# Reading a binder interface, swap by swap

A tryptophan on a β-strand gives this site its character. Around it lie nonpolar side chains, several positively charged ones and an acidic patch. The target is a DUF4440 domain-containing protein from unclassified Methanosphaera, possibly one domain of it, and the binder is a small helical protein of 79 residues. Every structure and every binding effect described here is a computed estimate, and only experiments could confirm it.

Target sequence: MGDTIKLKFDDNFEGEEKEVLNKLICLTRSICKKDIKNMSKLLHHKFILVRGSGRKELKQEFLRDIRKDVLHYVEATIKNPKINVDGDHATIDVKIYIKTRLSGAQVIWDLKSHFILKKKEEEGWLFREWDTT

Starting binder sequence: ERATESERLAAFEDLIVHAAKVERVARANPRAIIRIAESSPAKRRIFRRHARGFEGRDDEDARELKALARRFSEEERRQ

Folding the sequences together gives this model.
């Protein structure tokens, strides 16, 4: 089975932390599969991606970049997530290794990542920010 | 739908900035970065803009990228 997501951590998460972790796995898998509809359901309408250069992308710009293969995400490894949940606010600090294709070359990114999530009554946990600086 | 040149340049700049920041660029193949940087004047300029980020590193990947930066500088002095 060619799973695009690899998990490199001991999964001892429970309750809301486990729910938040599951959302990260779902988002990462959706990105690799270019599942734009599912990505959109996981992202808060005010979602911001902050790239390594400091450049910010809004939700629709990020979705468009994935759809257009600006940076094609082939597979990802989620490593050592640290999750904090406080009411309707959560953070994840994690290293994500992403194999990508850019301009015909395969490049692996080591993304020190900080995620912010907000919990919405109907939608559950949604990603509000992904900072890779 | 097809990515624009501007979008590809921005992605390349993110790559170079990221590669300069981490003590260990995860498996970023320096040959891939070199090939991309050499593929157009715009990408060459982006690489040169951030090349100083490699100066404090001594790992094998950084060594090759610093060598590229020196070569681009030498070529620019000649025209």
């Amino acid at each position: 089975m060619g799973d695009t997501i690899k998990l490199k951590f001991d999964d001892n998460f429970e309750g809301e932390e486990k729910e938040v972790l599951n959302k990260l796995i779902c988002l990462t898998r959706s990105i690799c599969k270019k599942d734009i509809k599912n990505m959109s359901k996981l992202l808060h309408h005010k979602f911001i991606l902050v790239r390594g250069s400091g450049r910010k992308e809004l939700k629709q710009e990020f979705l468009r970049d994935i759809r257009k293969d600006v940076l094609h995400y082939v597979e990802a490894t989620i490593k050592n997530p640290k999750i904090n949940v406080d009411g309707d606010h959560a953070t994840i600090d994690v290293k994500i290794y992403i194999k990508t294709r850019l301009s015909g070359a395969q490049v692996i990114w080591d993304l020190k990542s900080h995620f912010i999530l907000k919990k919405k009554e109907e939608e559950g946990w949604l990603f509000r920010e992904w900072d890779t600086t | 739908e097809r990515a624009t040149e501007s979008e590809r340049l921005a992605a390349f700049e993110d790559l170079i900035v990221h590669a300069a920041k981490v003590e260990r660029v995860a498996r970023a193949n320096p040959r891939a970065i070199i090939r991309i940087a050499e593929s157009s004047p715009a990408k060459r300029r982006i690489f040169r803009r951030h090349a100083r980020g490699f100066e404090g590193r001594d790992d094998e990947d950084a060594r090759e990228l610093k060598a590229l930066a020196r070569r681009f500088s030498e070529e620019e002095r000649r025209q």

The tryptophan is the target's Trp109. Near it on the strands are Leu102, Val107, Ile108 and Leu111, with Arg51 and Arg55 close by; Arg64, Asp65 and Lys68 lie on a helix. The binder's first helix makes most of the contacts. Its Asp14 forms salt bridges with Arg51 and Arg55, and its Leu15 sits against Leu102, Val107 and Trp109. Each design below is compared with the incumbent, the best design so far.

## 1. Ala10 and Ala11

The binder is changed by swapping alanine 10 to glutamate and alanine 11 to glutamine. What follows for binding is a predicted impairment, so the incumbent stays. Both alanines are on helix 1. Ala10 lightly touches the target's Arg55, and Ala11 grazes Arg55, Val70, Leu102 and Trp109. The model finds no dependable placement for the new design. Both replacements are larger than alanine, so crowding is a plausible cause, though the pair cannot be separated.

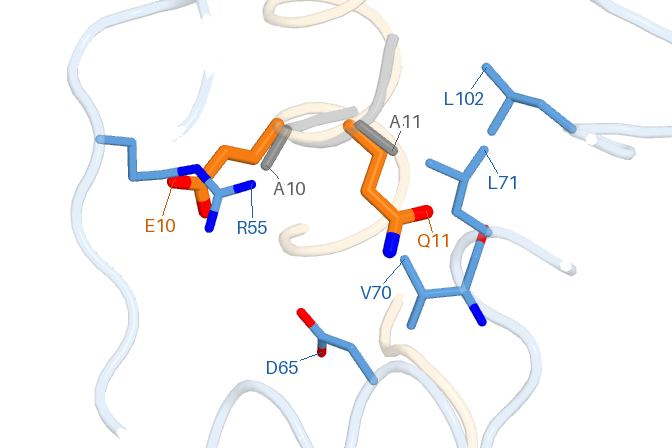
Alanine 10 to glutamate and alanine 11 to glutamine, laid onto the earlier design's pose, with the old side chains gray, the new ones orange and target residues including Arg55, Val70 and Leu102 blue. The close-ups each come from a single predicted structure, whose polar contacts are dashed; the description keeps to bonds found in a majority of the models.

## 2. Lys21 and Arg27

The next design swaps lysine 21 to leucine and arginine 27 to phenylalanine. Its interaction is predicted to keep about the strength of the incumbent, which stays. Lys21, on helix 1, hydrogen-bonds to the backbone of the target's Gly52, and leucine loses that. On helix 2, Arg27 rests against Ile108, while phenylalanine only brushes Val107 and Ile108. The binder's Ala28 now contacts Ile108, which may help offset the losses.

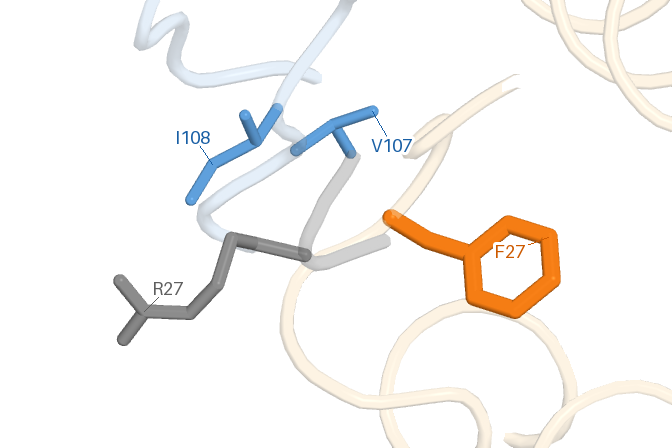
Arginine 27 to phenylalanine, with the old binder laid onto the new pose, beside the target's Val107 and Ile108.

## 3. Ile36

This design carries one swap, isoleucine 36 to arginine, and is predicted to bind the target worse. The incumbent stays. Ile36, on helix 2, sits against the target's Leu102, Ser103 and Ala105. With arginine there, the prediction no longer settles on a reliable pose. A likely reason is that a positive charge is a poor match for the nonpolar Leu102 and Ala105.

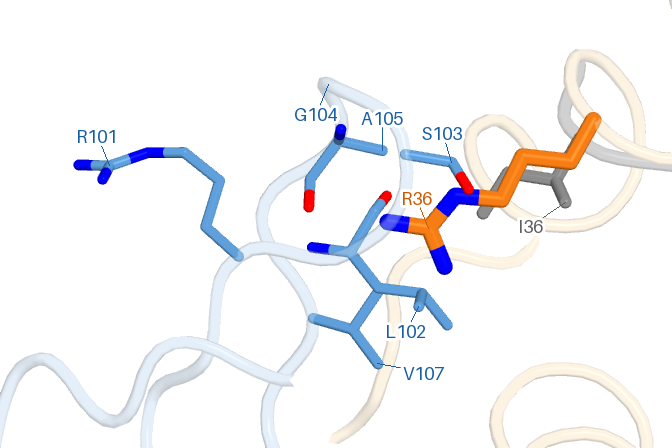
Isoleucine 36 to arginine, laid onto the earlier design's pose, near the target's Leu102, Ser103 and Ala105.

## 4. Ala11 and Phe12

The model says that swapping alanine 11 to methionine and phenylalanine 12 to tyrosine weakens the interface with the target. Neither swap is kept. Ala11 lightly touches Arg55, Val70, Leu102 and Trp109; its neighbor Phe12 grazes Leu102. No trustworthy arrangement emerges for the pair. Methionine is nonpolar but much larger than alanine, so size may again be the difficulty at position 11, although tyrosine's added hydroxyl could also contribute.

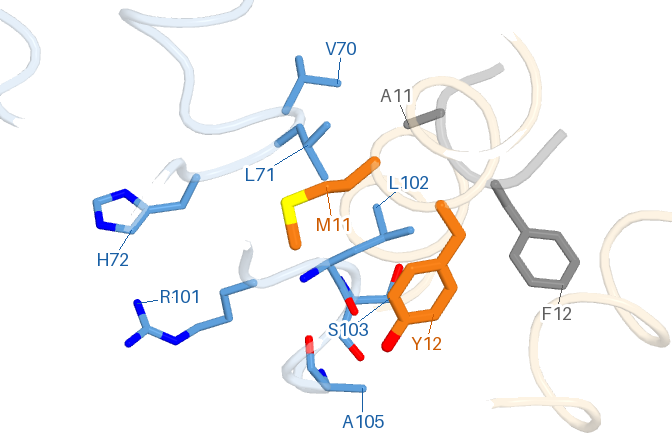
Alanine 11 to methionine and phenylalanine 12 to tyrosine, laid onto the earlier design's pose, near the target's Val70, Leu102 and Ala105.

## 5. His18

The change of histidine 18 to phenylalanine is predicted to hurt binding, and the incumbent stands. His18, on helix 1, lies against the target's Trp109 and Leu111 and hydrogen-bonds to the backbone of Asp110. The new design has no well-defined pose. Phenylalanine keeps an aromatic ring but cannot make that side-chain hydrogen bond, which probably accounts for at least part of the loss.

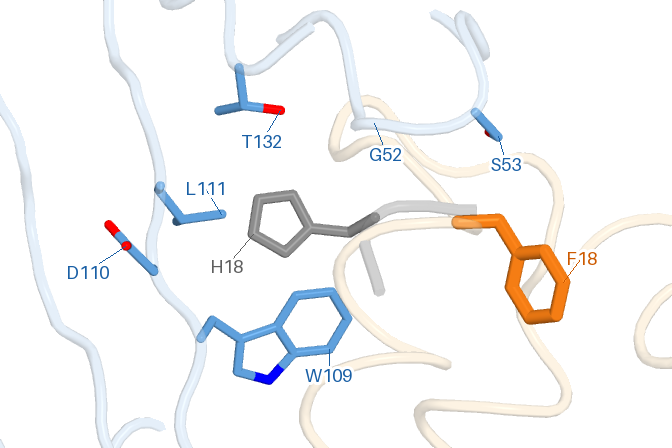
Histidine 18 to phenylalanine, laid onto the earlier design's pose, near the target's Trp109, Asp110 and Leu111.

## 6. Glu1 and Arg27

The binder is changed by swapping glutamate 1 to tyrosine and arginine 27 to isoleucine. What follows for binding is, by prediction, impairment; the incumbent stays. Glu1, in the loop before helix 1, forms salt bridges with the target's Arg67 and Lys68, while Arg27 rests against Ile108. The model cannot place the altered binder with confidence. Tyrosine lacks the negative charge that pairs with Arg67 and Lys68, a possible reason, but the swaps came together.

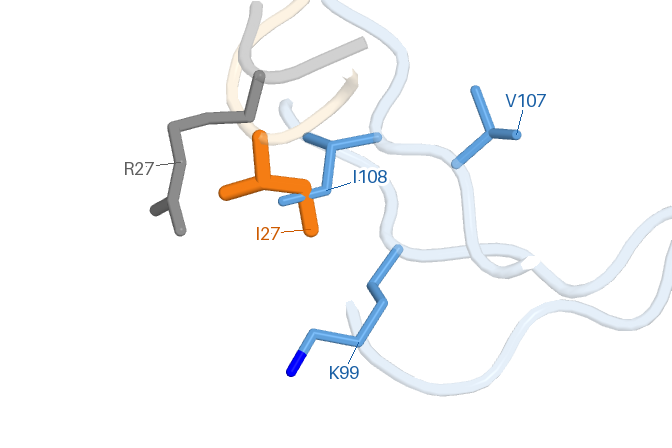
Arginine 27 to isoleucine, laid onto the earlier design's pose, near the target's Lys99, Val107 and Ile108.

## 7. Val17

Here valine 17 becomes histidine, and the interaction is predicted to lose strength against the incumbent, which is retained. Val17, on helix 1, contacts the target's Ser53. Its replacement leaves the predicted complex without a firm pose. Histidine puts a polar ring where a compact nonpolar side chain had been, and that change in character may be what the site tolerates poorly.

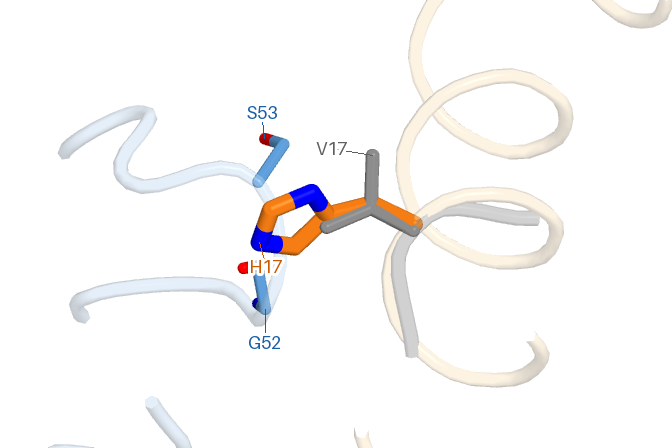
Valine 17 to histidine, laid onto the earlier design's pose, beside the target's Gly52 and Ser53.

## 8. Leu15 and Ala28

The design with leucine 15 to phenylalanine and alanine 28 to aspartate is predicted to bind the target worse. Neither swap is carried forward. Leu15 lies against Leu102, Val107 and Trp109 of the target; Ala28, on helix 2, has no lasting contact. The variant's placement is too uncertain to read new contacts. Phenylalanine is also nonpolar, so if position 15 is responsible, added bulk is the likelier problem.

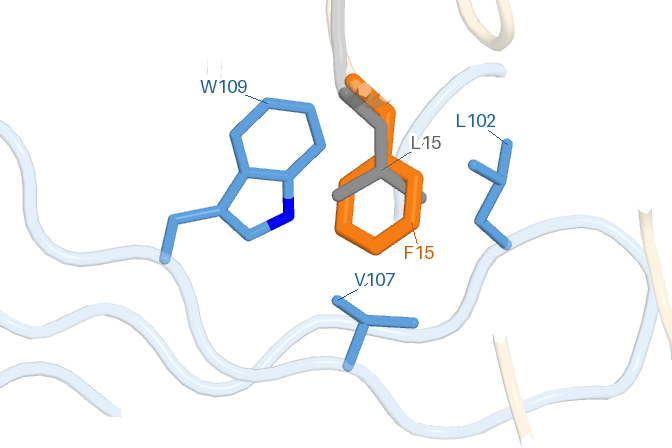
Leucine 15 to phenylalanine, laid onto the earlier design's pose, near the target's Leu102, Val107 and Trp109.

## 9. Ala26 and Ala32

The model says that alanine 26 to tyrosine with alanine 32 to leucine weakens the interface with the target, so the incumbent remains. Ala26, in the loop between helices 1 and 2, touches Asp110. Ala32, on helix 2, skims Ala105, Gln106 and Val107. Once both are changed, the predicted pose is unreliable. Both new side chains are considerably larger, so one or both may be crowding the target.

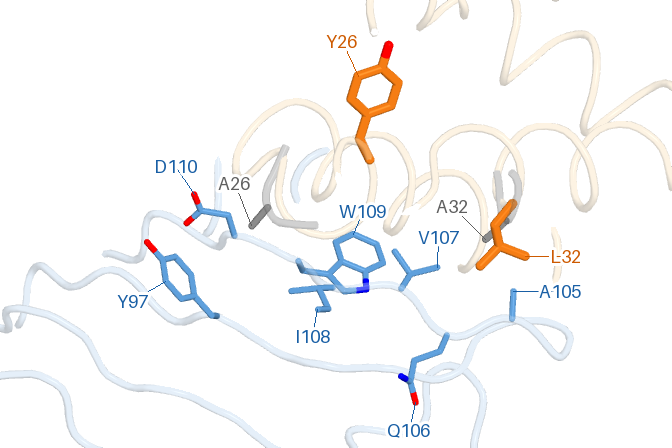
Alanine 26 to tyrosine and alanine 32 to leucine, laid onto the earlier design's pose, near the target's Gln106, Ile108 and Asp110.

## 10. Glu1 and Leu15

Changing glutamate 1 to phenylalanine and leucine 15 to lysine is predicted to hurt binding. The incumbent is unchanged. Glu1 pairs with the target's Arg67 and Lys68, and Leu15 covers Leu102, Val107 and Trp109. No convincing pose is found for the new design. The swaps remove a charge where it has partners and add one among nonpolar neighbors, and either could explain the result.

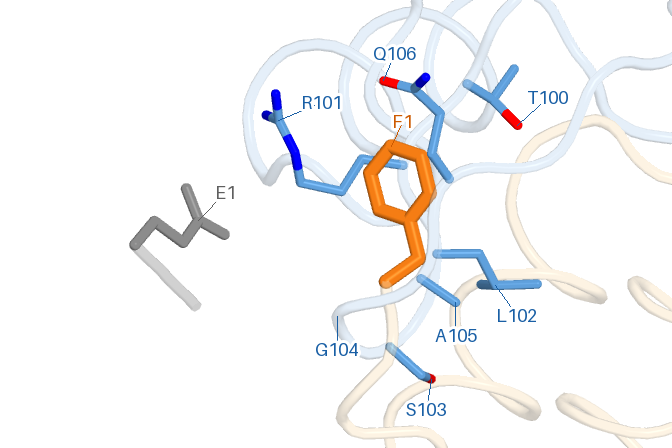
Glutamate 1 to phenylalanine, laid onto the earlier design's pose, near the target's Arg101, Leu102 and Gln106.

## 11. Ala3 and Asp58

The binder is changed by swapping alanine 3 to proline and aspartate 58 to glycine. What follows for binding is a predicted impairment, and both swaps are dropped. Ala3, near the start of helix 1, touches the target's Val70; Asp58 is in a loop without steady contact. The changed binder cannot be placed reliably. Proline restricts the backbone, but the contacts do not show whether that is the cause.

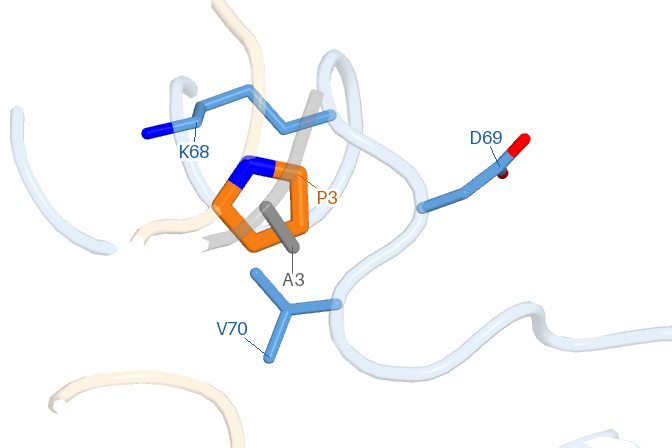
Alanine 3 to proline, laid onto the earlier design's pose, near the target's Lys68, Asp69 and Val70.

## 12. Val17 and Ala26

In this design valine 17 becomes isoleucine and alanine 26 becomes serine. The interaction is predicted to gain a great deal of strength over the incumbent, and both swaps are carried forward. Ile17 keeps the contact with the target's Ser53, while Ser26 loses the one with Asp110. Elsewhere, the binder's Phe12 now sits against Leu102. These modest shifts do not fully explain so large a gain, and the credit cannot be divided.

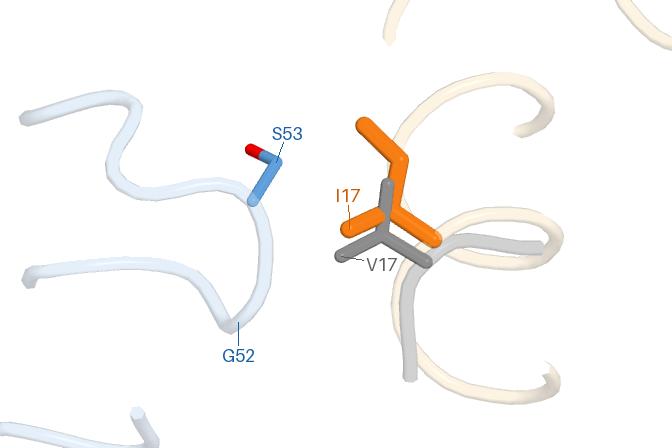
Valine 17 to isoleucine beside the target's Gly52 and Ser53.

## 13. Glu1 and His18

The design with glutamate 1 to aspartate and histidine 18 to arginine is predicted to bind the target worse, so the incumbent stays. Asp1 only grazes Arg67 and Lys68, losing the salt bridges. Arg18 gives up the hydrogen bond to Asp110's backbone but gains others to Thr132, and contacts Gly52, Trp109 and Leu111. Meanwhile the binder's Asp14 loses its salt bridge with Arg55. Those lost charge pairs may outweigh the new contacts.

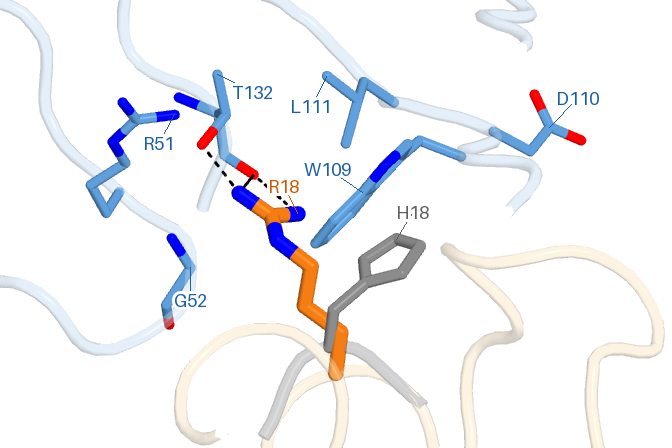
Histidine 18 to arginine near the target's Gly52, Trp109 and Thr132.

## 14. Glu7 and Glu74

The model says that glutamate 7 to leucine with glutamate 74 to arginine strengthens the interface with the target. Both swaps join the incumbent. On helix 1, Glu7 has a salt bridge with the target's Lys68 but sits near the like-charged Asp65. Leu7 instead meets Arg64 and Val70. The binder's Arg8 gains a hydrogen bond to Asp69's backbone and contacts with Val70 and Leu102, while Glu1, Ala3 and Leu15 each lose a contact. Position 74, on helix 4, touches nothing steadily before or after. Relief from the like charge may help, but the swaps were not tested apart.

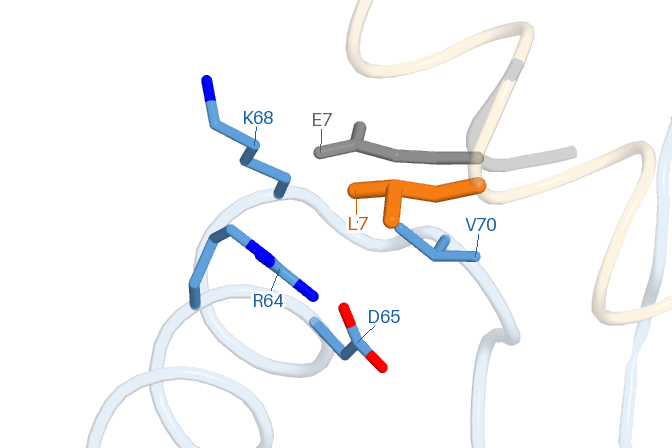
Glutamate 7 to leucine near the target's Arg64, Asp65, Lys68 and Val70.

## 15. Ile17 and Ser26

Changing isoleucine 17 to valine and serine 26 to asparagine is predicted to hurt binding; the incumbent holds. Val17 still contacts the target's Ser53. Asn26 loses the contact Ser26 has with Ile108, and the neighboring Val25 parts from Ile108 and Asp110. The visible losses therefore lie around position 26, perhaps because asparagine is larger, though valine's share remains unknown.

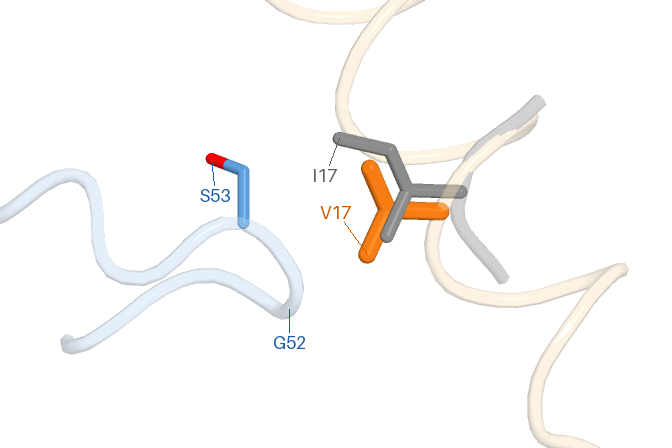
Isoleucine 17 to valine beside the target's Gly52 and Ser53.

## 16. Ala10

The binder is changed by a single swap, alanine 10 to proline. What follows for binding is a severe predicted impairment, and the incumbent stays. Ala10 sits within helix 1, against the target's Arg55. With proline, the model loses any dependable pose. Proline tends to disrupt a helix when placed inside it, and this helix carries much of the interface, so damage to its shape is a reasonable inference.

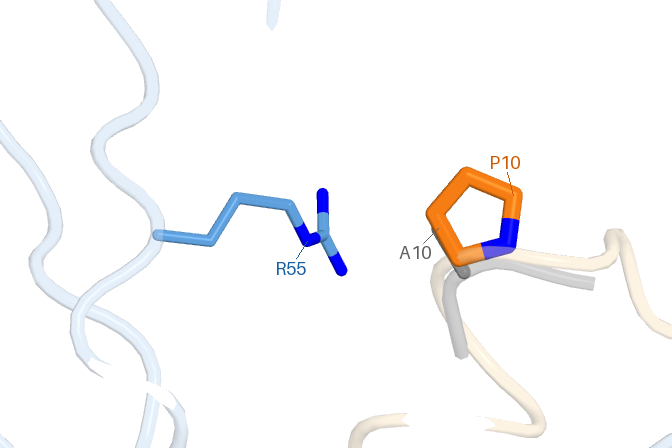
Alanine 10 to proline, laid onto the earlier design's pose, beside the target's Arg55.

## 17. Ile36

One swap is made, isoleucine 36 to methionine. The interaction is predicted to gain strength over the incumbent, and methionine is carried forward. Met36 keeps the contact with the target's Leu102 but loses those with Ser103 and Ala105, and the binder's Arg35 drops a hydrogen bond to Gly104's backbone. Methionine preserves the nonpolar character that suits Leu102, but the contacts do not explain why it improves on isoleucine.

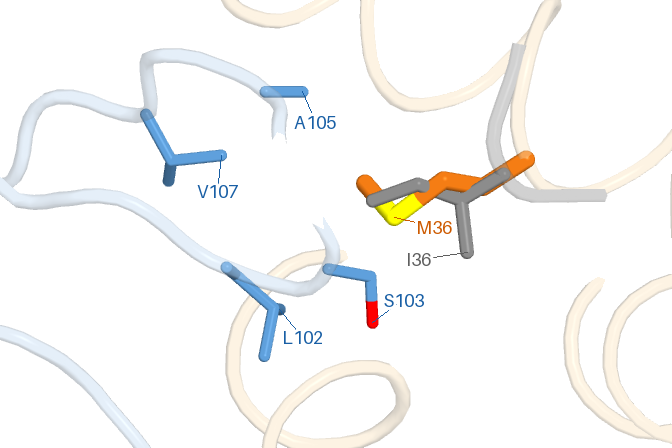
Isoleucine 36 to methionine near the target's Leu102, Ser103, Ala105 and Val107.

## 18. Ala28

The design with alanine 28 to aspartate is predicted to bind the target about as well as the incumbent, which stays. Ala28, on helix 2, barely meets Gln106, whereas Asp28 hydrogen-bonds to it. The added bond brings no predicted net gain, perhaps because a polar side chain must give up water to make it.

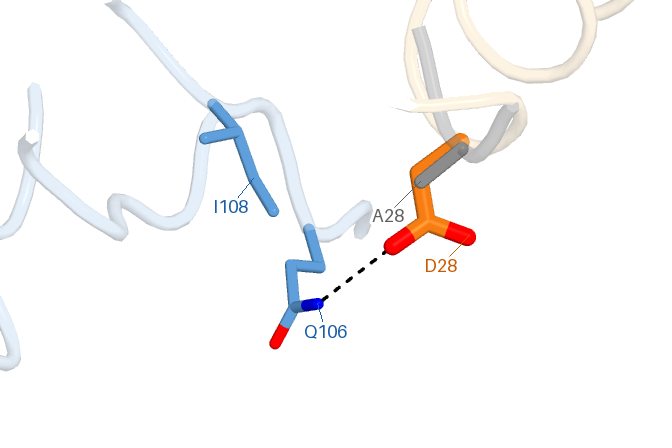
Alanine 28 to aspartate near the target's Gln106 and Ile108.

## The final design and what this target wants

The overall best is the design from the seventeenth round, with leucine 7, isoleucine 17, serine 26, methionine 36 and arginine 74. It is predicted to bind far better than the start.

Final binder sequence: ERATESLRLAAFEDLIIHAAKVERVSRANPRAIIRMAESSPAKRRIFRRHARGFEGRDDEDARELKALARRFSREERRQ

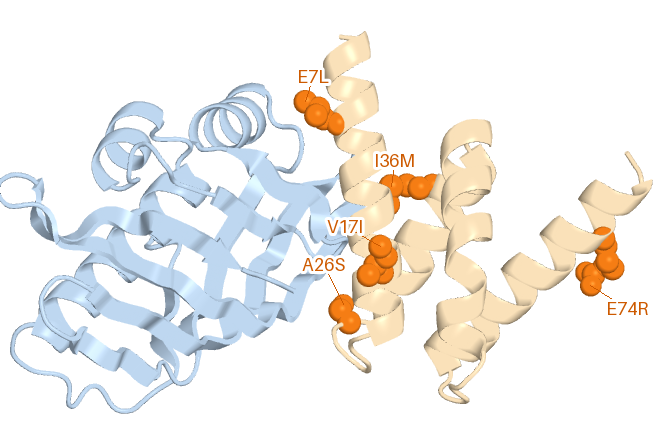
The whole final complex, with the target pale blue, the binder pale orange and the side chains that differ from the start shown as orange spheres.

The predictions favor a first helix that lies closely over Trp109 and its neighbors. Asp14 appears central: it reaches Arg51, Ser53, Arg55 and Trp109, though it was never swapped. Position 15 seems to want leucine against Val107 and Trp109; phenylalanine and lysine both fared worse, each alongside another swap. Histidine suits position 18, where it meets Trp109 and the backbone of Asp110. Phenylalanine alone did worse there, as did arginine in a pair.

Positions 10 and 11 favor small alanine, and proline at 10 is especially costly. Position 17 favors a compact nonpolar side chain over histidine, and position 36 a nonpolar one, methionine above isoleucine, with arginine unfavorable. Leucine at 7 and serine at 26 belong to the best design, but each arrived with a partner, so their separate worth is uncertain. Tyrosine and asparagine at 26 also came in pairs, both predicted worse.

Position 28 tolerates aspartate without gain. Position 1 is unresolved: every swap there came in a pair that fared worse, yet Glu1 has no listed contact in the final interface. What the predictions advise against is charge facing Leu102, bulk in place of the small alanines, and proline inside the first helix.